The target is the iron-sulfur cluster assembly protein CyaY from Pseudomonadota: MDDSEFNALAEQALARIDAALEACDADLDFELAPGGVLEIEFADRSKIIVNRHSIAKEIWVAARAGGFHFRWDGASWRDTRDNAELMEKLSTLASQQAGEAIVLR

The starting binder is a nanobody, numbered sequentially along its chain: EVQLVESGGGLVQPGGSLRLSCAASGFDLGSSIMSWVRQAPGKGLEWVATIYNEFGIRDYVDSVKGRFTISRDNAKKSLYLQMNSLRAEDTAVYYCAKDDESLGSDYYRGQGTLVTVSS

Predicted complex (target, then binder):
């Protein structure tokens, strides 16, 4: 995958996450910065950070539970360690930090 | 203009330690996402560690976890990589990188510093 392809796919993923957060009624603050870094802030001031990594051609998620790396498999973004889908894993991580169920679709 | 200058590399025996430094200028280090990457002889770039701009969140490639520590000193505008329990597999040119870049393939890195782990 070349850089142009990666950037297009990653931008779509970040836009999907941003839209899912806007549709979510949870008590979250979030911002998609011009640099393409998405920050989510929870009521307890903890954060989840979603970023692109151009060397690895991956989407990275930093959460209280740790760092998670996702690679495009031709159809979806998959966690490189356990193969979980990006939106499902992000929902799990956000639910843990919010202390309530959050579904990002 | 963004400038990154790595230093602290050298020859070290297996099990030894080194501390790499990266002098940063032209941007606010404390508000940036910074990484160390490395390139072993004849191989591609490999990500090593990242420090995020807030809350001190740090992430490492599995092969260095527990041995390497990324840190920064915003007052000195410096990024560090403390490397302990070095192995031959850690032999590489190490680069610091500004990893909060926008869309695109480009990111800023320095010229690198060579670490050779050999008995």
């Amino acid at each position: 995958m070349d850089d142009s392809e990666f950037n297009a796919l990653a931008e779509q993923a970040l836009a999907r996450i941003d839209a899912a957060l806007e549709a979510c009624d949870a008590d979250l603050d979030f911002e998609l910065a011009p640099g393409g870094v998405l920050e989510i802030e929870f009521a307890d001031r903890s954060k989840i950070i979603v970023n692109r990594h151009s060397i690895a051609k991956e989407i990275w998620v930093a959460a209280r539970a740790g760092g998670f790396h996702f690679r495009w498999d031709g159809a979806s973004w998959r966690d490189t360690r356990d193969n979980a889908e990006l939106m499902e894993k992000l929902s799990t991580l956000a639910s843990q930090q919010a202390g309530e169920a959050i579904v990002l679709r | 203009e963004v400038q990154l200058v790595e230093s602290g590399g050298g020859l070290v025996q297996p099990g030894g330690s080194l501390r790499l430094s990266c002098a940063a200028s032209g941007f606010d280090l404390g508000s940036s996402i910074m990484s160390w990457v490395r390139q072993a002889p004849g191989k591609g770039l490999e990500w090593v560690a990242t420090i995020y701009n807030e809350f001190g969140i740090r992430d490492y490639v599995d092969s260095v976890k527990g041995r390497f520590t990324i840190s920064r000193d915003n007052a000195k505008k410096s990024l560090y990589l403390q490397m302990n329990s070095l192995r031959a597999e850690d032999t590489a040119v190490y680069y610091c990188a500004k990893d909060d870049e926008s869309l695109g393939s480009d990111y800023y890195r320095g010229q690198g510093t060579l670490v050779t782990v050999s008995s």

All structures and effects on binding described here are computed, and none has been tested by experiment.

## Trial 1: Positions 101 and 103

Changing the binder's glutamate 101 to aspartate and leucine 103 to phenylalanine leaves predicted binding about the same. In CDR3, the third binding loop, one change shortens an acid and the other enlarges a hydrophobic side chain. Neither design can be placed reliably on CyaY, so there are no contacts to compare. The starting design remains the incumbent.

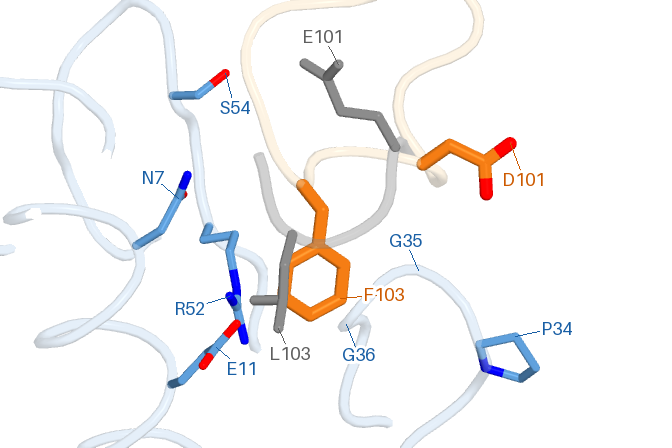
Glutamate 101 to aspartate and leucine 103 to phenylalanine, with old side chains gray, new ones orange, and target residues, including Gly35 and Arg52, blue. Dashes in these pictures mark polar contacts in a single prediction; the text goes by what most predictions agree on, which may be fewer bonds.

## Trial 2: Positions 50, 99 and 107

Threonine 50 to leucine, aspartate 99 to glycine and tyrosine 107 to arginine together give a poorer predicted binder. The binding mode is still uncertain, and no contact accounts for the decline.

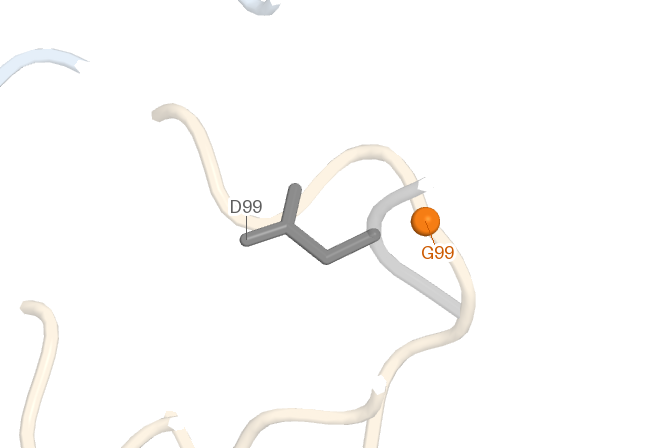
Aspartate 99 to glycine, with the old binder laid onto the new pose and no target residue near enough to draw.

## Trial 3: Positions 52 and 105

With tyrosine 52 changed to arginine and serine 105 to threonine, the design is inferior by the score. Trading an aromatic ring in CDR2 for a flexible cation is the more drastic change, but without a dependable model of the complex, neither can be blamed.

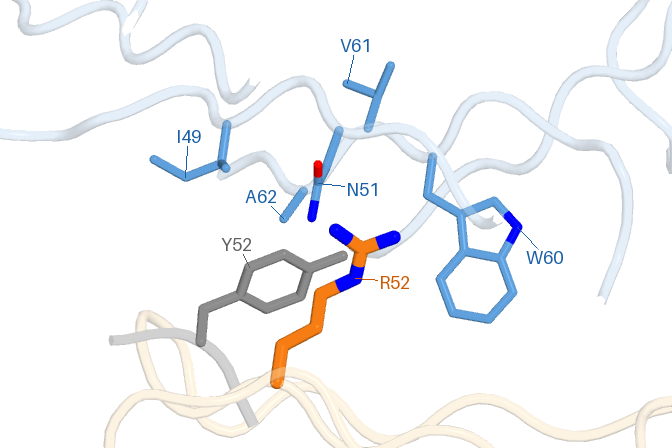
Tyrosine 52 to arginine, near the target's Ile49, Asn51, Trp60 and Ala62.

## Trial 4: Positions 55, 99 and 101

Phenylalanine 55 to tyrosine, aspartate 99 to leucine and glutamate 101 to asparagine yield a better predicted binder, which becomes the incumbent. A defined interface now appears. The binder's Leu99 rests against target His53. Its Asn101 forms a backbone-to-backbone hydrogen bond with target Gly35, packs against target Gly36 and Arg52, and also hydrogen bonds to that arginine. The new Tyr55 only grazes the target's Ser46 and Lys47.

Replacing two acids with neutral residues plausibly lets CDR3 settle without the cost of stripping water from charged groups, although no single change is isolated.

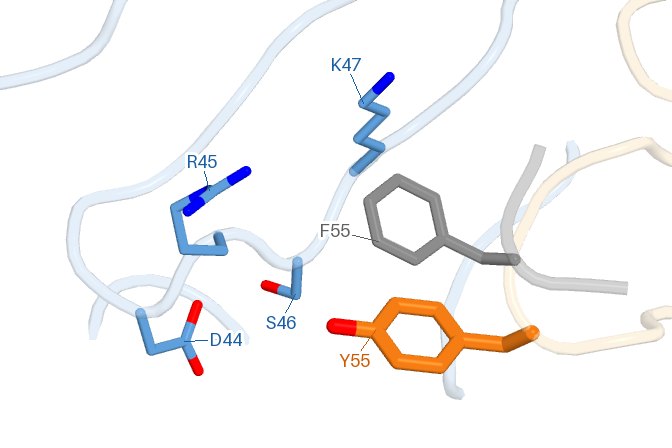
Phenylalanine 55 to tyrosine, beside target residues Asp44 through Lys47.

## Trial 5: Positions 54 and 101

Changing glutamate 54 to lysine and asparagine 101 to glutamate makes a poorer predicted binder. In the incumbent, Glu54 merely brushes target Lys47, whereas Asn101 is hydrogen bonded to target Gly35 and Arg52. The variant no longer docks in a well-defined way. The restored acid is a reasonable suspect, since a carboxylate cannot donate hydrogen bonds as an amide does.

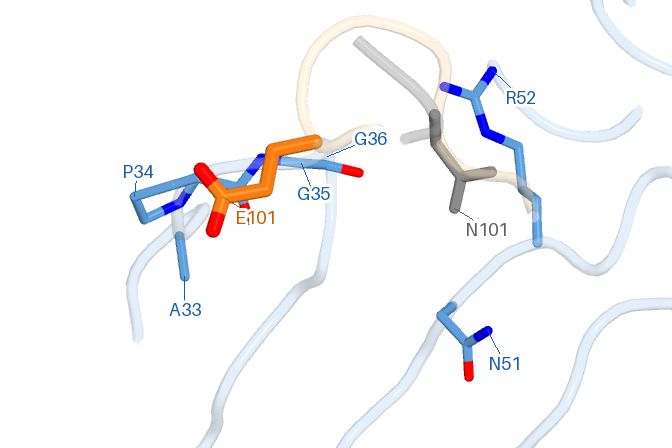
Asparagine 101 to glutamate, with the variant laid onto the earlier pose near target Gly35, Gly36 and Arg52.

## Trial 6: Positions 55, 57 and 103

Tyrosine 55 to isoleucine, isoleucine 57 to leucine and leucine 103 to phenylalanine produce a far better predicted binder, and all three are carried forward. Where the tyrosine skimmed the surface, binder Ile55 packs against the target's Lys47, Ile49 and Ala62. Binder Leu57 keeps its predecessor's contact with target Ala62 and adds Gly66, while the new Phe103 finds no lasting partner.

Elsewhere, the binder's Ile33 and Tyr52 gain packing on target Asn51, its Asn101 loses packing on target Gly36, and its Glu54 approaches the like charge of target Glu39. The gain probably comes from the two aliphatic side chains fitting a largely nonpolar patch on the target's sheet.

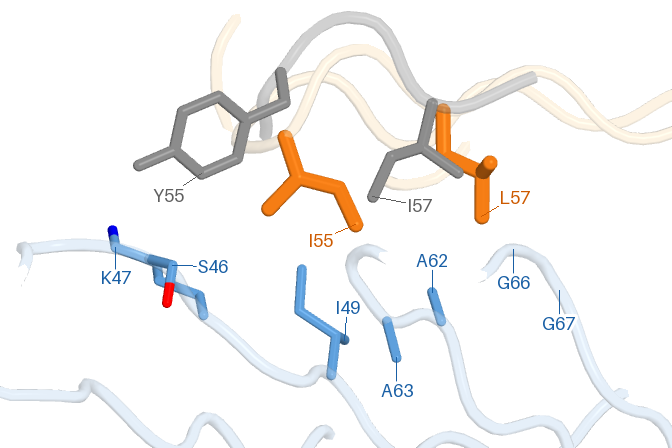
Tyrosine 55 to isoleucine and isoleucine 57 to leucine, with target Lys47, Ile49, Ala62 and Gly66.

## Trial 7: Positions 33 and 54

The variant carrying isoleucine 33 to valine and glutamate 54 to asparagine is far inferior by the score. Ile33, in CDR1, covers the target's Val37 and Asn51, but valine, one carbon smaller, hardly reaches the latter. Neutral Asn54 gives up the salt bridge to target Lys47. Binder Tyr52 also loses its packing on target Ile49 and Asn51 and its hydrogen bond to Asn51, suggesting that it depends on its neighbors for position.

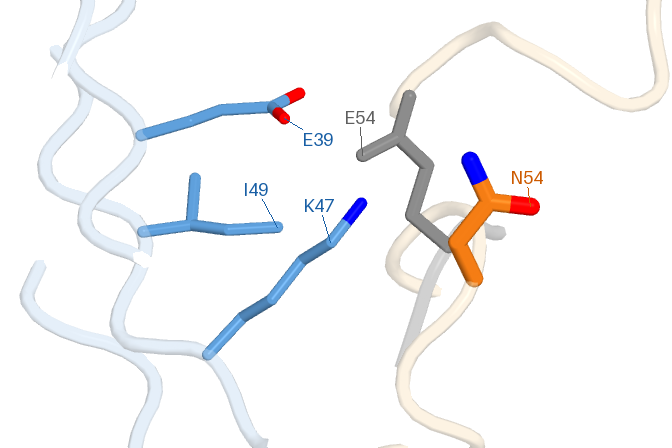
Glutamate 54 to asparagine, with the target's Glu39, Lys47 and Ile49.

## Trial 8: Positions 33 and 52

Isoleucine 33 to leucine, paired with tyrosine 52 to tryptophan, gives a much poorer predicted binder. Leucine branches differently and makes only glancing contact with target Asn51. Tryptophan still meets target Trp60 and Ala62, but lacks the tyrosine's contacts with target Ile49 and Asn51, including the hydrogen bond.

Binder Ile55 also loses its hold on target Lys47 and Ile49, as though the larger ring disturbed the seating of CDR2. A new salt bridge from binder Asp59 to target Arg81 does not compensate.

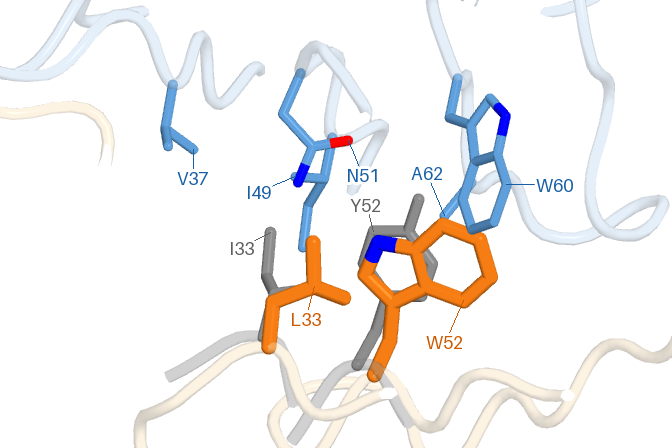
Tyrosine 52 to tryptophan and isoleucine 33 to leucine, with target Val37, Ile49, Asn51 and Trp60.

## Trial 9: Positions 54, 57 and 99

Changing glutamate 54 to tyrosine, leucine 57 to isoleucine and leucine 99 to tryptophan leaves the design far inferior by the score. The tyrosine cannot replace the salt bridge to target Lys47, and the isoleucine exchanges target Gly66 for Ala63. The tryptophan touches target His53 and Ile55, just as leucine did. However, binder Ser35 loses its hydrogen bond to that histidine and binder Val37 its packing on target Ile55, so the extra bulk may displace useful contacts.

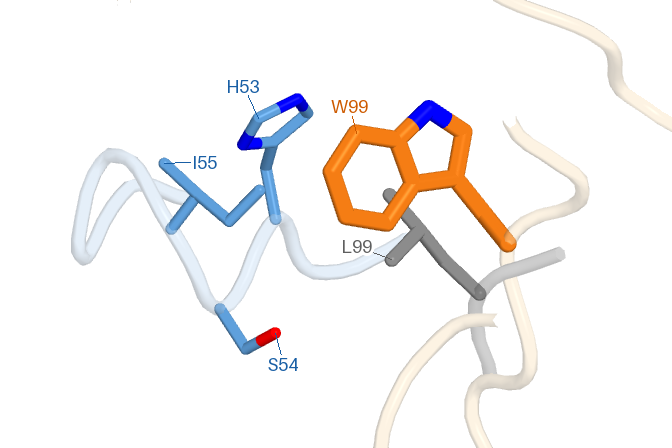
Leucine 99 to tryptophan, beside the target's His53, Ser54 and Ile55.

## Trial 10: Positions 50, 55 and 103

Threonine 50 to glutamate, isoleucine 55 to phenylalanine and phenylalanine 103 to glutamine make a far poorer predicted binder. The ring at position 55 keeps target Lys47 but leaves Ile49 and Ala62 for Ser46, Ala63 and Arg64. Binder Glu50 hydrogen bonds to target His53, while binder Ser35 ceases to, and position 103 stays unengaged.

The binder's Ile33 and Tyr52 also lose packing on target Asn51 and Ile49, respectively. New polar links to target Arg81 and Ser54 apparently count for less than the close fit on the sheet.

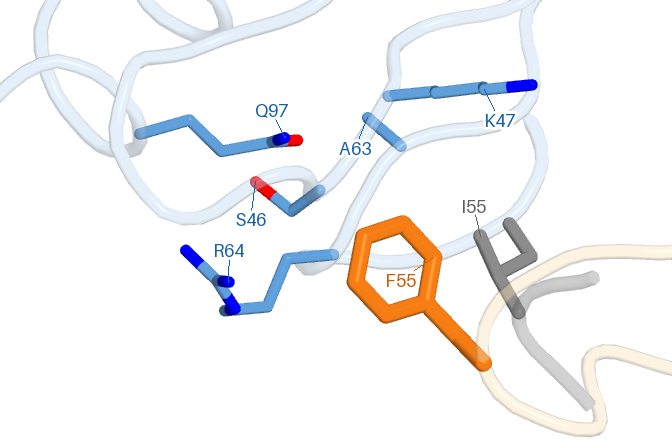
Isoleucine 55 to phenylalanine, with the old binder laid onto the new pose near target Ser46, Lys47, Ala63 and Arg64.

## Trial 11: Positions 100 and 104

With aspartate 100 changed to serine and glycine 104 to aspartate, the design is roughly equal by the score, and the incumbent stays. Position 100 remains peripheral. Position 104 loses a backbone hydrogen bond to target Asn7, and binder Leu99 slips off target Ile55. In return, the backbones of binder Ser102 and Ser105 bond to target Arg52, and binder Phe103 reaches target Leu14. The gains and losses seem to cancel.

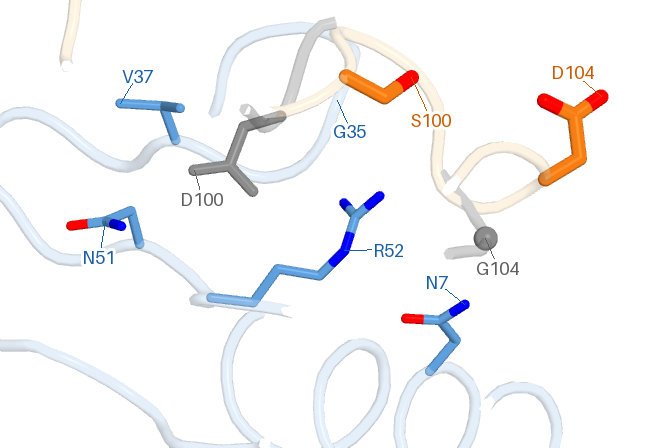
Aspartate 100 to serine and glycine 104 to aspartate, with target Asn7, Gly35 and Arg52.

## Trial 12: Positions 54 and 55

Glutamate 54 to proline and isoleucine 55 to alanine result in a much poorer predicted binder. The variant has no reliable placement on CyaY. Proline removes the charge that paired with target Lys47 and constrains the backbone, while alanine is probably too short to span target Lys47, Ile49 and Ala62. Either could unseat the loop.

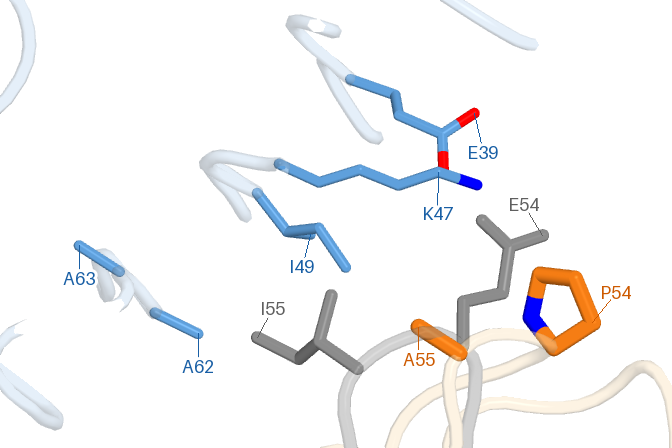
Glutamate 54 to proline and isoleucine 55 to alanine, with target Glu39, Lys47, Ile49 and Ala62.

## Trial 13: Positions 57, 59 and 106

The combination of leucine 57 to serine, aspartate 59 to valine and aspartate 106 to leucine is far inferior by the score. The binding mode again becomes uncertain. In the incumbent, Leu57 lies on target Ala62 and Gly66, a job ill suited to a small polar serine, and binder Asp59 makes a hydrogen bond to target His69 that a valine side chain cannot. These losses seem likelier causes than the change at position 106, which only skirted target Ser54.

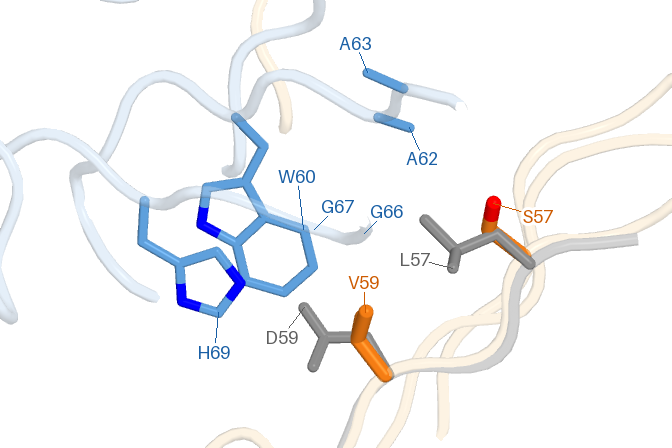
Leucine 57 to serine and aspartate 59 to valine, with the variant laid onto the earlier pose near target Ala62, Gly66 and His69.

## Trial 14: Positions 54 and 106

Changing glutamate 54 to lysine and aspartate 106 to glycine gives a design that is superior by the score and becomes the incumbent. Position 54 faces two opposite target charges, Glu39 and Lys47. Glutamate paired with Lys47 while lying close to Glu39. Lysine reverses the arrangement, forming a salt bridge with Glu39 and also packing against it, at the price of a like charge near Lys47.

Binder Gly106 remains marginal to target Ser54, and binder Leu99 loses target Ile55, so the lysine is the likelier source of the gain. Its presence here also points to Glu101 as the liability in trial 5, although the surrounding sequence differs.

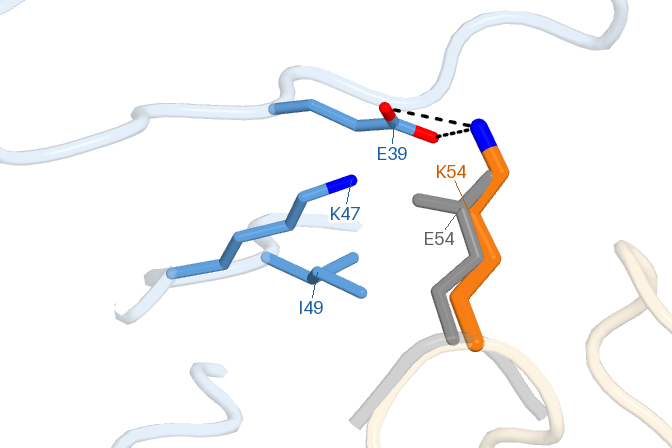
Glutamate 54 to lysine, with the target's Glu39, Lys47 and Ile49.

## Trial 15: Positions 106 and 107

Glycine 106 to histidine and tyrosine 107 to methionine make a poorer predicted binder. The histidine has no stable partner, and the methionine packs on target Ile55 as tyrosine did, so local contacts explain little. Farther away, binder Ser35 loses its hydrogen bond to target His53, and target Asn51 loses both the packing of binder Ile33 and the hydrogen bond from binder Tyr52. The whole nanobody may have shifted.

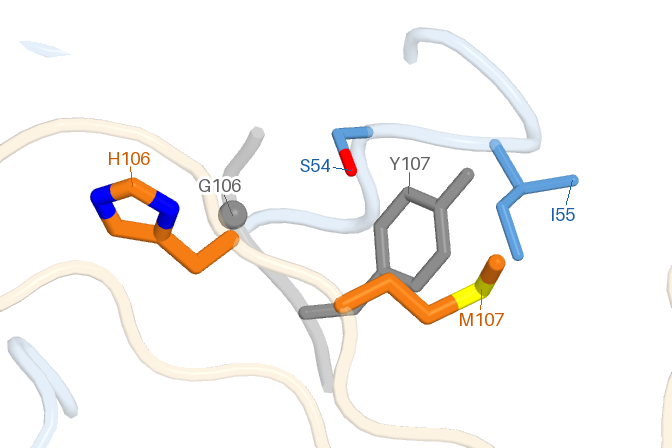
Glycine 106 to histidine and tyrosine 107 to methionine, beside target Ser54 and Ile55.

## Trial 16: Positions 99 and 101

With leucine 99 changed to asparagine and asparagine 101 to aspartate, the design is inferior by the score. Polar Asn99 abandons the packing on target His53, which also loses its hydrogen bond with binder Ser35. Binder Asp101 keeps the backbone pairing with target Gly35, but loses the side-chain hydrogen bond to it, as expected when an amide donor is removed, and no longer packs on target Arg52. Both changes may contribute.

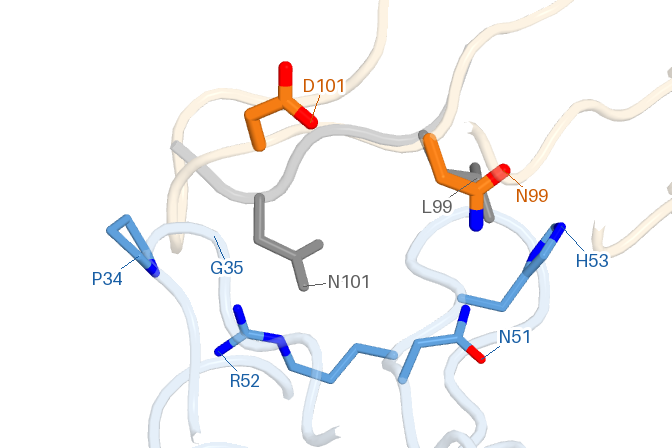
Leucine 99 to asparagine and asparagine 101 to aspartate, with the old binder laid onto the new pose near target Gly35, Arg52 and His53.

## What CyaY asks of a binder

The best design is that of trial 14, a far better predicted binder than the start, with a confidently modeled interface. It carries Lys54, Ile55, Leu57, Leu99, Asn101, Phe103 and Gly106: EVQLVESGGGLVQPGGSLRLSCAASGFDLGSSIMSWVRQAPGKGLEWVATIYNKIGLRDYVDSVKGRFTISRDNAKKSLYLQMNSLRAEDTAVYYCAKLDNSFGSGYYRGQGTLVTVSS

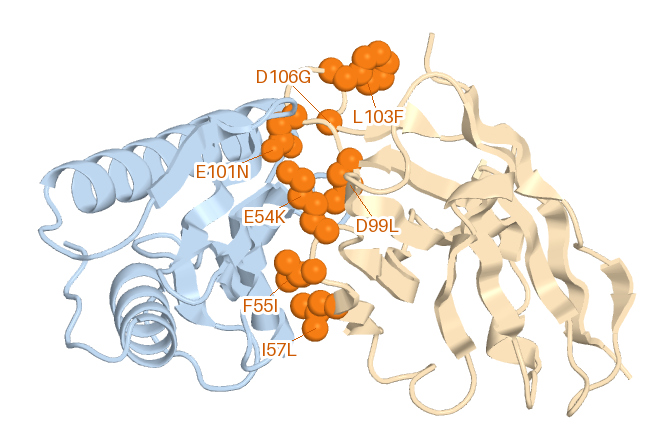
The final complex, with the target pale blue, the binder pale orange and the side chains that differ from the start as orange spheres.

The predictions favor a closely fitted CDR2 on the target's sheet. That means aliphatic Ile55 and Leu57 around target Ala62, and Tyr52 across target Ile49, Asn51 and Trp60, with binder Ile33 alongside. They favor a charge at position 54, apparently best a lysine paired with target Glu39. In CDR3 they prefer a leucine at 99 against target His53 and a neutral amide at 101 for the backbone of target Gly35.

Unchanged binder residues complete the modeled interface. Ser35 and Asp59 hydrogen bond to target His53 and His69, respectively. The binder's Trp47 and Thr50 meet target Trp60, its Val37 and Tyr107 meet target Ile55, and its Asp62 pairs with target Arg81.

The predictions disfavor acids at 99 and 101, tryptophan at 52 or 99, aromatic rings at 55, small side chains at 55 or 57, and reshaping Ile33. Because every trial combines changes, each preference is an inference. Across the series, new polar contacts do not rescue predicted binding when the fit around target Ile49 and Asn51 is lost.